Designing a minibinder against an HPt domain-containing protein

The target is an HPt domain-containing protein from Planctomycetia, possibly a single domain of it.

Target sequence: MGERGKGATKAQQECEMSIQSISKPLYSELGDDPDLAEIVEMFVDEMPDRIESMLNCVDKNDWEGLGRIAHQLKGAAGSYGFGQITPYAAQLEHDCRSQAGDQAMIASCRELAGICRRIRSGAPS

Starting binder: QKFTKRERFQIVREAILEINDIFDELEKKVGDDEELKKELEELKREVQIKTAYFILKILKKINEQQ

Structure prediction before any mutation:
Amino acid sequence: MGERGKGATKAQQECEMSIQSISKPLYSELGDDPDLAEIVEMFVDEMPDRIESMLNCVDKNDWEGLGRIAHQLKGAAGSYGFGQITPYAAQLEHDCRSQAGDQAMIASCRELAGICRRIRSGAPS
Amino acid sequence: QKFTKRERFQIVREAILEINDIFDELEKKVGDDEELKKELEELKREVQIKTAYFILKILKKINEQQ
């Protein structure tokens, strides 16, 4: 029971603080279209669960599942106005389909998760 | 029966993904024509956006009638 919260929690907290302090928010290219704002909000709200799913695939060495998530993001992110995600998703999908090696797939997954963490609903002020 | 926010999003998400799959098949037939590939990608985005808009509009109208 006592081991779960040690080192990992503290290191995770410090890493998240560093990343958050340098990350720039990304807003949807559809952000000022009130008819589509609900779709953008839903895509943004579901992204943390999608990131967790990608990381779980890495933990389980489920590269086929990781590639499927990447494929879905590649095909859809632009339609939610987040076309900046598409090349990162394409790279991860390619790496998974070609079995580019664990380190390459993990690196591509981190890059994709990083940009996915930056998305926000609404419009820049 | 009313469609919840989550159900409406699921319907839209599935439509967007199905449209993507159709356009992936079309892109395979385009071959090496990079200009036509670009035009196809632009059309896909437009179709996906218009489809999402109308699905939400229709589902909201159904909810108002219920």
């Amino acid at each position: 029971m006592g081991e779960r919260g040690k080192g990992a929690t503290k290191a995770q907290q410090e890493c998240e603080m560093s990343i958050q302090s340098i990350s720039k928010p990304l807003y949807s290219e559809l952000g000022d279209d009130p008819d589509l704002a609900e779709i953008v909000e839903m895509f943004v709200d579901e992204m943390p669960d999608r990131i967790e799913s990608m990381l779980n695939c890495v933990d389980k060495n489920d590269w086929e599942g990781l590639g499927r998530i990447a494929h879905q993001l590649k095909g859809a992110a632009g339609s939610y106005g987040f076309g900046q995600i598409t090349p990162y998703a394409a790279q991860l999908e390619h790496d998974c389909r070609s079995q580019a090696g664990d380190q390459a797939m993990i690196a591509s997954c981190r890059e994709l998760a990083g940009i996915c963490r930056r998305i926000r609903s609404g419009a820049p002020s | 029966q009313k469609f919840t926010k989550r159900e409406r999003f699921q319907i839209v998400r599935e439509a967007i993904l199905e449209i993507n799959d159709i356009f992936d098949e079309l892109e395979k037939k385009v071959g090496d024509d990079e200009e036509l590939k670009k035009e196809l990608e632009e059309l896909k985005r437009e179709v996906q956006i218009k489809t999402a808009y109308f699905i939400l509009k229709i589902l909201k109208k159904i909810n108002e009638q219920q």

All structures and outcomes described here were predicted by computation, and none was measured in an experiment.

1. F9L+Y53F scored below the starting design. The binder's F9, in helix 1, had rested against the target's M42 and E46, and its Y53, in helix 2, against the target's D35 and L36. The changes removed an aromatic ring from one site and a hydroxyl from the other. The variant could not be placed reliably on the target, so neither loss could be singled out. The starting design remained the incumbent, the best so far.

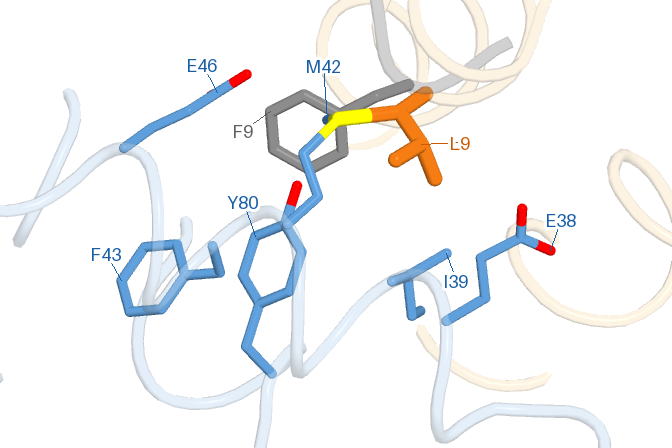
F9L near target residues M42 and E46, with the old side chain in gray, the new one in orange and the target's residues in blue. Dashes in these pictures mark polar contacts in a single prediction; the text counts only contacts that most of the models share.

2. Q1H+Y53R was a far better predicted binder and became the incumbent. Position 1, at the binder's tip, made no lasting contact either way. Like the tyrosine, R53 lay against the target's D35 and L36, but it also formed salt bridges with D33 and D35. Elsewhere, the binder's K5 gained contact with E38, and its R6 reached M42 and paired with E46. Putting a positive charge beside an acidic loop was the likely benefit, although it was not tested alone.

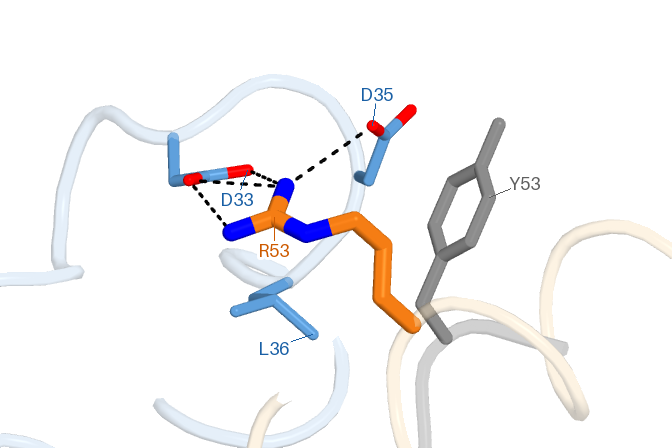
Y53R beside the target's D33, D35 and L36.

3. R13H, in helix 1, was predicted to bind better and was carried forward. The arginine had formed a salt bridge with the target's E46, whereas the histidine lay against the target's Y80 and hydrogen-bonded to it. The binder's R53 lost some close contact with D35. A compact polar ring, able both to pack and to hydrogen-bond, apparently suited this site more than a long, flexible charged chain.

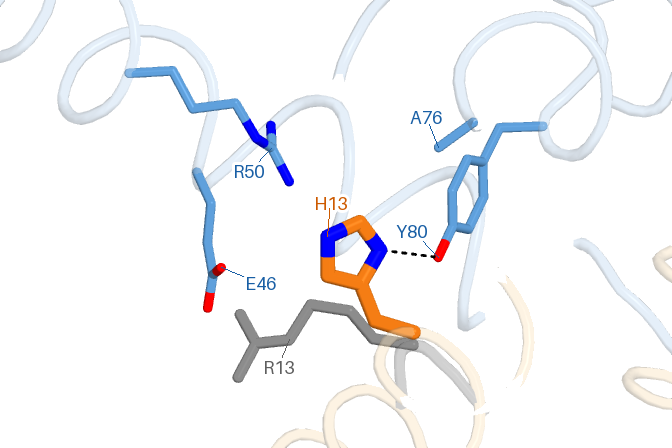
R13H with the target's E46, R50, A76 and Y80.

4. K5E+D21P scored far below the incumbent. Both sites lie in helix 1. Glutamate kept the lysine's contacts with the target's E38 and M42, but the salt bridge to E41 gave way to two negative charges close together. The binder's D21 had grazed the target's H71, while proline made no lasting contact and, lacking a backbone NH, may have strained the helix. Either change could have been costly, and a new hydrogen bond from the binder's N20 to the target's G75 backbone did not compensate.

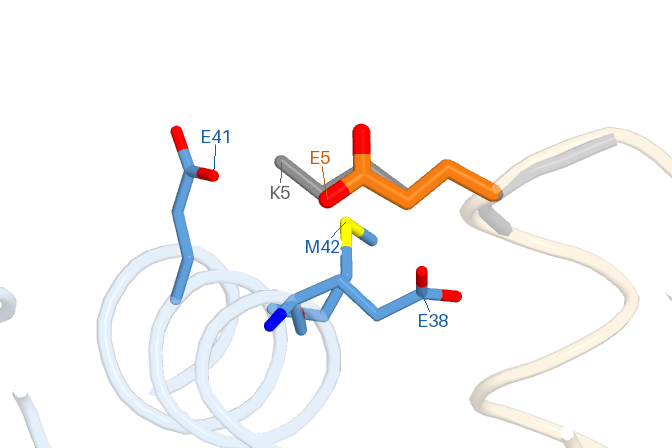
K5E among the target's E38, E41 and M42.

5. With L17Q+R53I, the design became a much poorer predicted binder. Glutamine at position 17 of helix 1 touched the target's Q72, as leucine had. Isoleucine at 53 kept the contact with the target's L36 but could not form salt bridges with D33 and D35, and the binder's R6 also lost its pairing with E46. The result fitted a preference for positive charge at 53, though the more polar residue at 17 may have contributed.

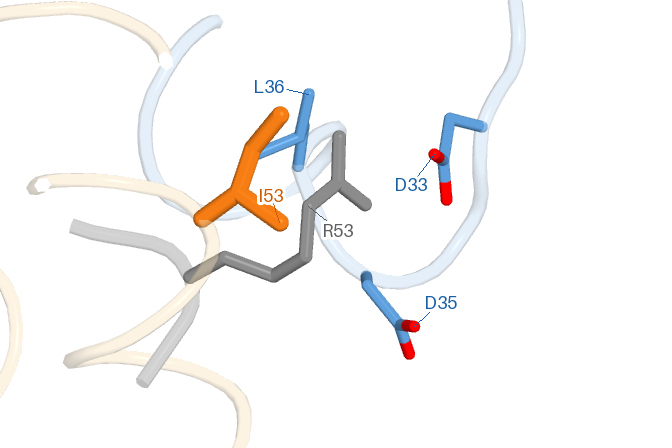
R53I facing the target's D33, D35 and L36.

6. F9L, made alone, was far inferior by the score. In the incumbent, the binder's F9 sat among the target's I39, M42, F43, E46 and Y80. Leucine reached E38, I39 and M42, leaving F43, E46 and Y80 behind. The binder's K5 and R6 came away from M42 and the R6 salt bridge disappeared, although helix 2 gained contacts with the target's L30 and D35. This largely hydrophobic pocket seemed to need the size and flat shape of the ring.

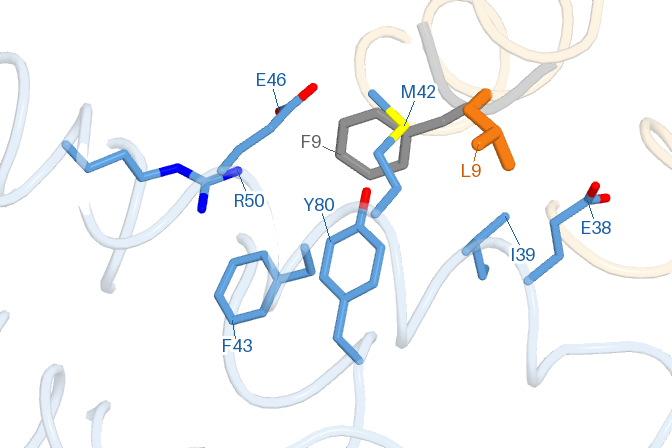
F9L with the target's I39, M42, F43, E46 and Y80.

7. F9M+Q48N was predicted to bind far worse. Along with the ring at position 9, it gave up the binder's Q48 in helix 2, which had lain against the target's S79 and hydrogen-bonded to both S79 and the G75 backbone. No dependable model of the complex emerged. Flexible methionine may be a poor substitute for a ring, and asparagine is one carbon shorter than glutamine, but these effects could not be separated.

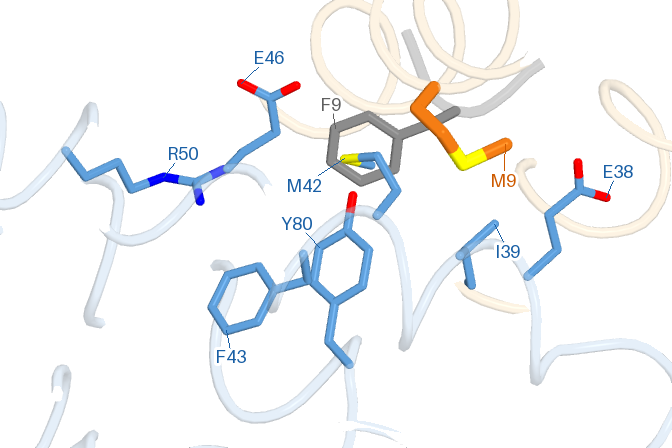
F9M near the target's I39, M42, F43 and Y80.

8. R6N+Q48L fell far below the incumbent in score. Asparagine at position 6 of helix 1 still touched the target's M42 but lost the salt bridge to E46. Leucine at 48 only brushed the target's S79, and its side chain could not make the glutamine's hydrogen bonds. New hydrogen bonds from the binder's Q10 to E46 and from its N20 to the G75 backbone did not make up the deficit. This variant alone could not show which change mattered more.

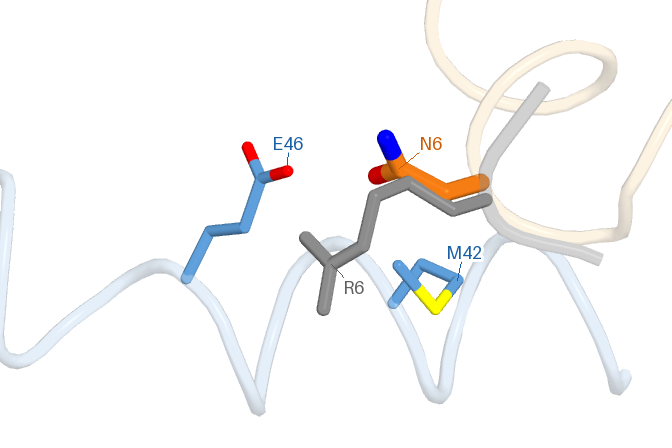
R6N next to the target's M42 and E46.

9. R6K scored about level with the incumbent and was not kept. Lysine preserved the positive charge and the contact with the target's M42, yet formed no salt bridge with E46. That bridge therefore seemed to be worth little, which cast more suspicion on Q48L in variant 8.

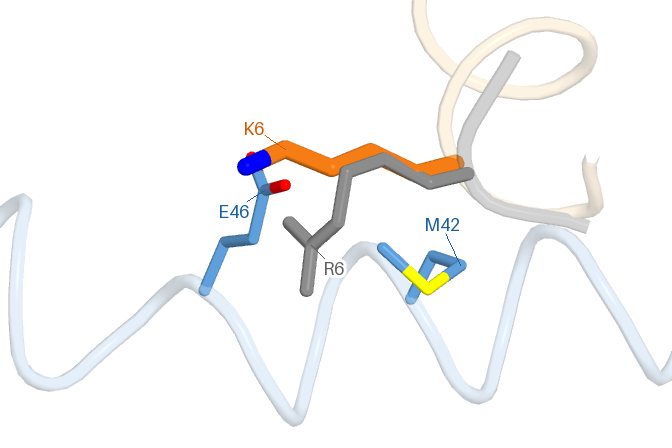
R6K alongside the target's M42 and E46.

10. K60Y, late in helix 2, left predicted binding essentially unchanged, and the incumbent stayed. The lysine had no consistent partner in the incumbent, whereas tyrosine leaned against the target's E38 and hydrogen-bonded to it. Added contacts need not improve a design. These may have counted for little because they lay at the edge of the interface, where water competes for polar groups.

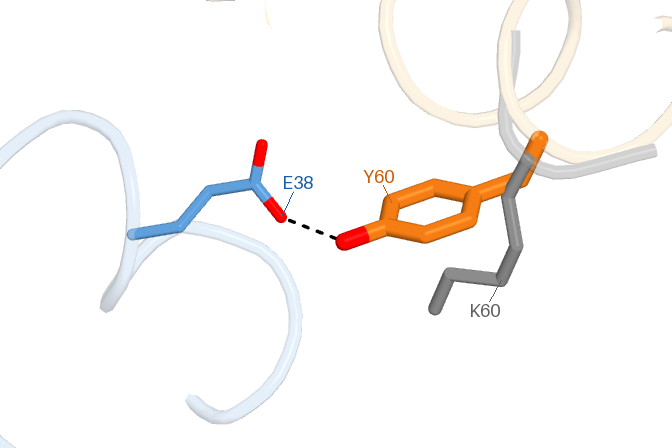
K60Y with the target's E38.

11. K5R+V12I+H13L, all in helix 1, made a far poorer predicted binder. Arginine at 5 kept the target's M42 but left E38 and E41, pairing with D45 instead. The binder's V12 had rested on I39, while isoleucine merely skimmed Y80. Leucine at 13 lost the hydrogen bond to Y80 and only lightly touched that residue, R50, Q72 and A76. The binder's F9 also lost I39 and Y80, and its R6 left M42 and paired with the target's D49. The helix appeared to have shifted along the target, loosening its central contacts, though no single change could be blamed.

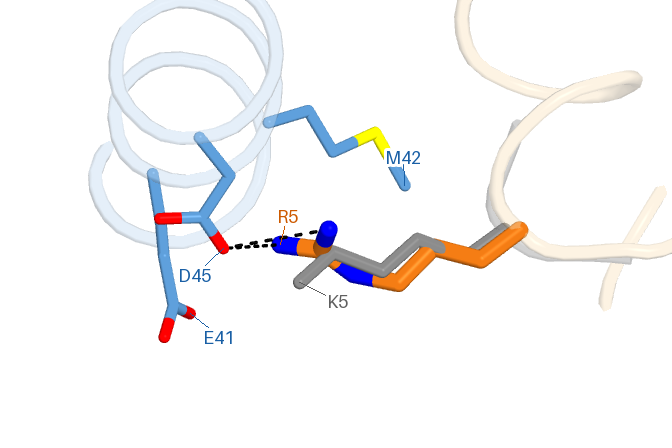
K5R with the target's E41, M42 and D45, the old binder being overlaid on the new pose.

12. R6E was neither superior nor inferior by the score to any real degree, so arginine was retained. Glutamate still lay against the target's M42, but now placed a negative charge near E46. Since even this reversal was tolerated, charge at position 6 seemed unimportant, perhaps because the end of the side chain could turn toward water. This again pointed to Q48L as the likelier problem in variant 8.

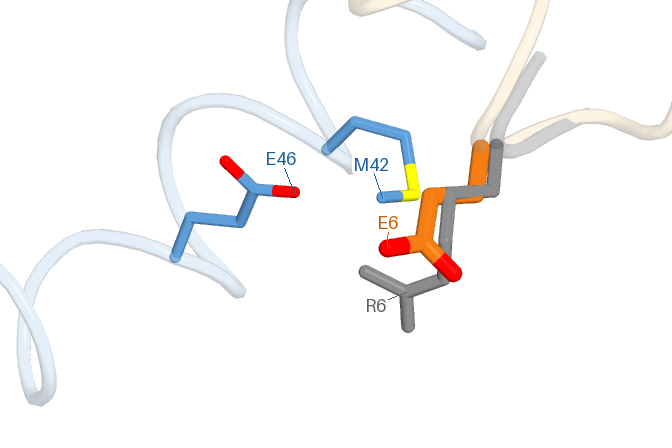
R6E near the target's M42 and E46.

13. I16Y+D24F+A52I scored far below the incumbent. In helix 1, the binder's I16 had nestled against the target's A76, S79 and Y80, and its D24 had hydrogen-bonded to H71. In helix 2, A52 had lightly touched the target's L36 and I39. Every replacement was bulkier, so crowding was a plausible cause, but the predicted arrangement was too uncertain to show any new contacts.

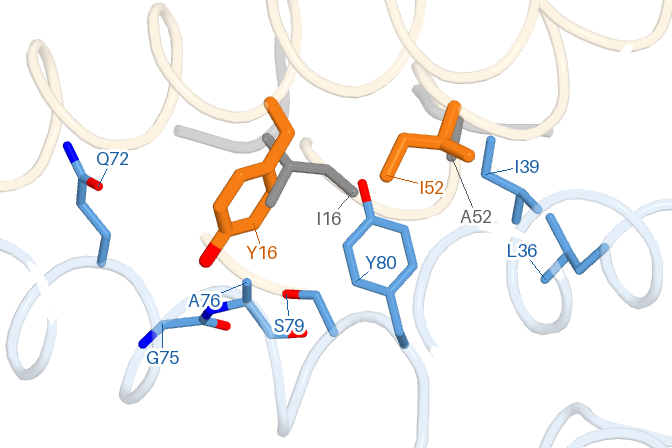
I16Y and A52I with the target's L36, I39, A76, S79 and Y80.

14. L17G+I49T was predicted to bind worse. Glycine gave up the leucine's contact with the target's Q72, and it also tends to destabilize helices. In helix 2, the smaller, more polar threonine lost the isoleucine's contact with the target's S79 and only grazed L36. The binder's R45 lost a salt bridge with E29 as well. Thinner packing from both helices was a reasonable explanation, with each change's share unknown.

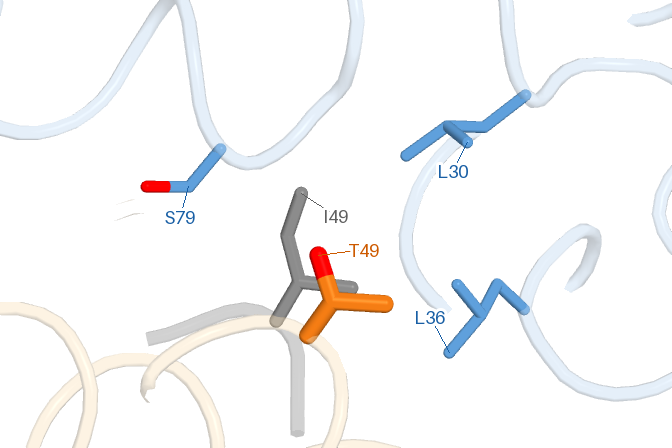
I49T near the target's L30, L36 and S79.

15. V12F proved far inferior by the score. Phenylalanine kept the valine's contact with the target's I39 and added one with Y80. However, the binder's I16 lost Y80 and its R53 lost the salt bridge to D35, while its N20 gained a hydrogen bond to the G75 backbone. The ring probably took up too much room and displaced useful neighbors, suggesting that position 12 suits a small side chain.

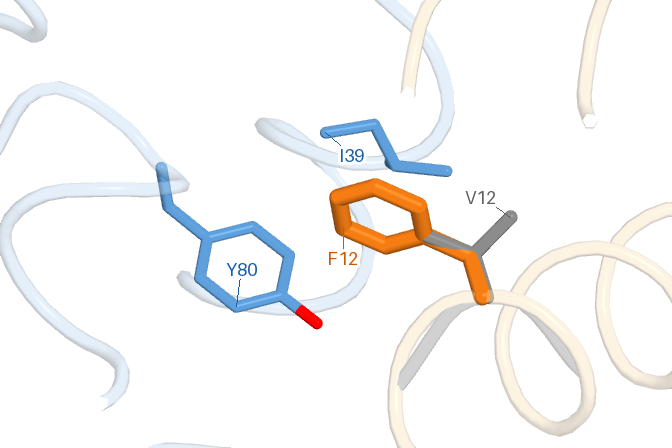
V12F against the target's I39 and Y80.

16. N20A+R45I+K50A scored above the incumbent and replaced it. In helix 1, alanine at 20 kept the contact with the target's G75 but gave up a hydrogen bond to H71. In helix 2, isoleucine at 45 settled against G78, replacing the arginine's salt bridge to E29 and hydrogen bond to the G78 backbone. Position 50 had no lasting target contact before or after. The binder's Q48 lost its hydrogen bond to S79 but kept the one to G75. Nonpolar groups may suit the flat surface left by the target's glycines, and alanine favors helices, but no change was isolated.

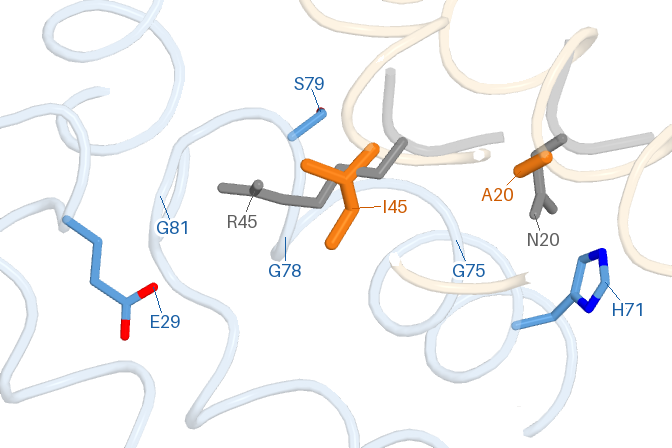
R45I and N20A with the target's E29, H71, G75 and G78.

Variant 16 was the best design overall, carrying Q1H+R13H+N20A+R45I+K50A+Y53R. It was a far better predicted binder than the starting design, and its interface was modelled with confidence.

Final binder: HKFTKRERFQIVHEAILEIADIFDELEKKVGDDEELKKELEELKIEVQIATARFILKILKKINEQQ

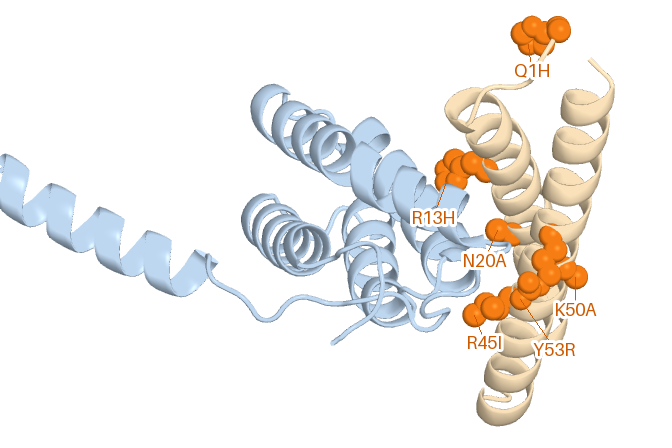
The final complex, with the target in pale blue, the binder in pale orange and the side chains that differ from the start as orange spheres.

The predictions favor a closely fitted hydrophobic center on this target. The clearest preferences, each from a single change, were for phenylalanine at binder position 9, among the target's I39, M42, F43 and Y80; small valine at 12, against I39; and histidine at 13, hydrogen-bonded to Y80.

Evidence from combined changes was less direct. It favored positive charge at binder position 53, facing the target's D33 and D35, and lysine at 5, facing E41. It also supported glutamine at 48 to reach the G75 backbone, aliphatic side chains at 16, 17 and 49 along the target's Q72 to Y80 stretch, and alanine at 20 and isoleucine at 45 over G75 and G78. Binder positions 6 and 60 tolerated the single changes tried, despite forming salt bridges in the final model.

The predictions argue against losing the ring at binder position 9 or adding bulk at 12. More tentatively, they argue against enlarging 16 and 52, removing the positive charges at 5 and 53, and putting proline or glycine into helix 1.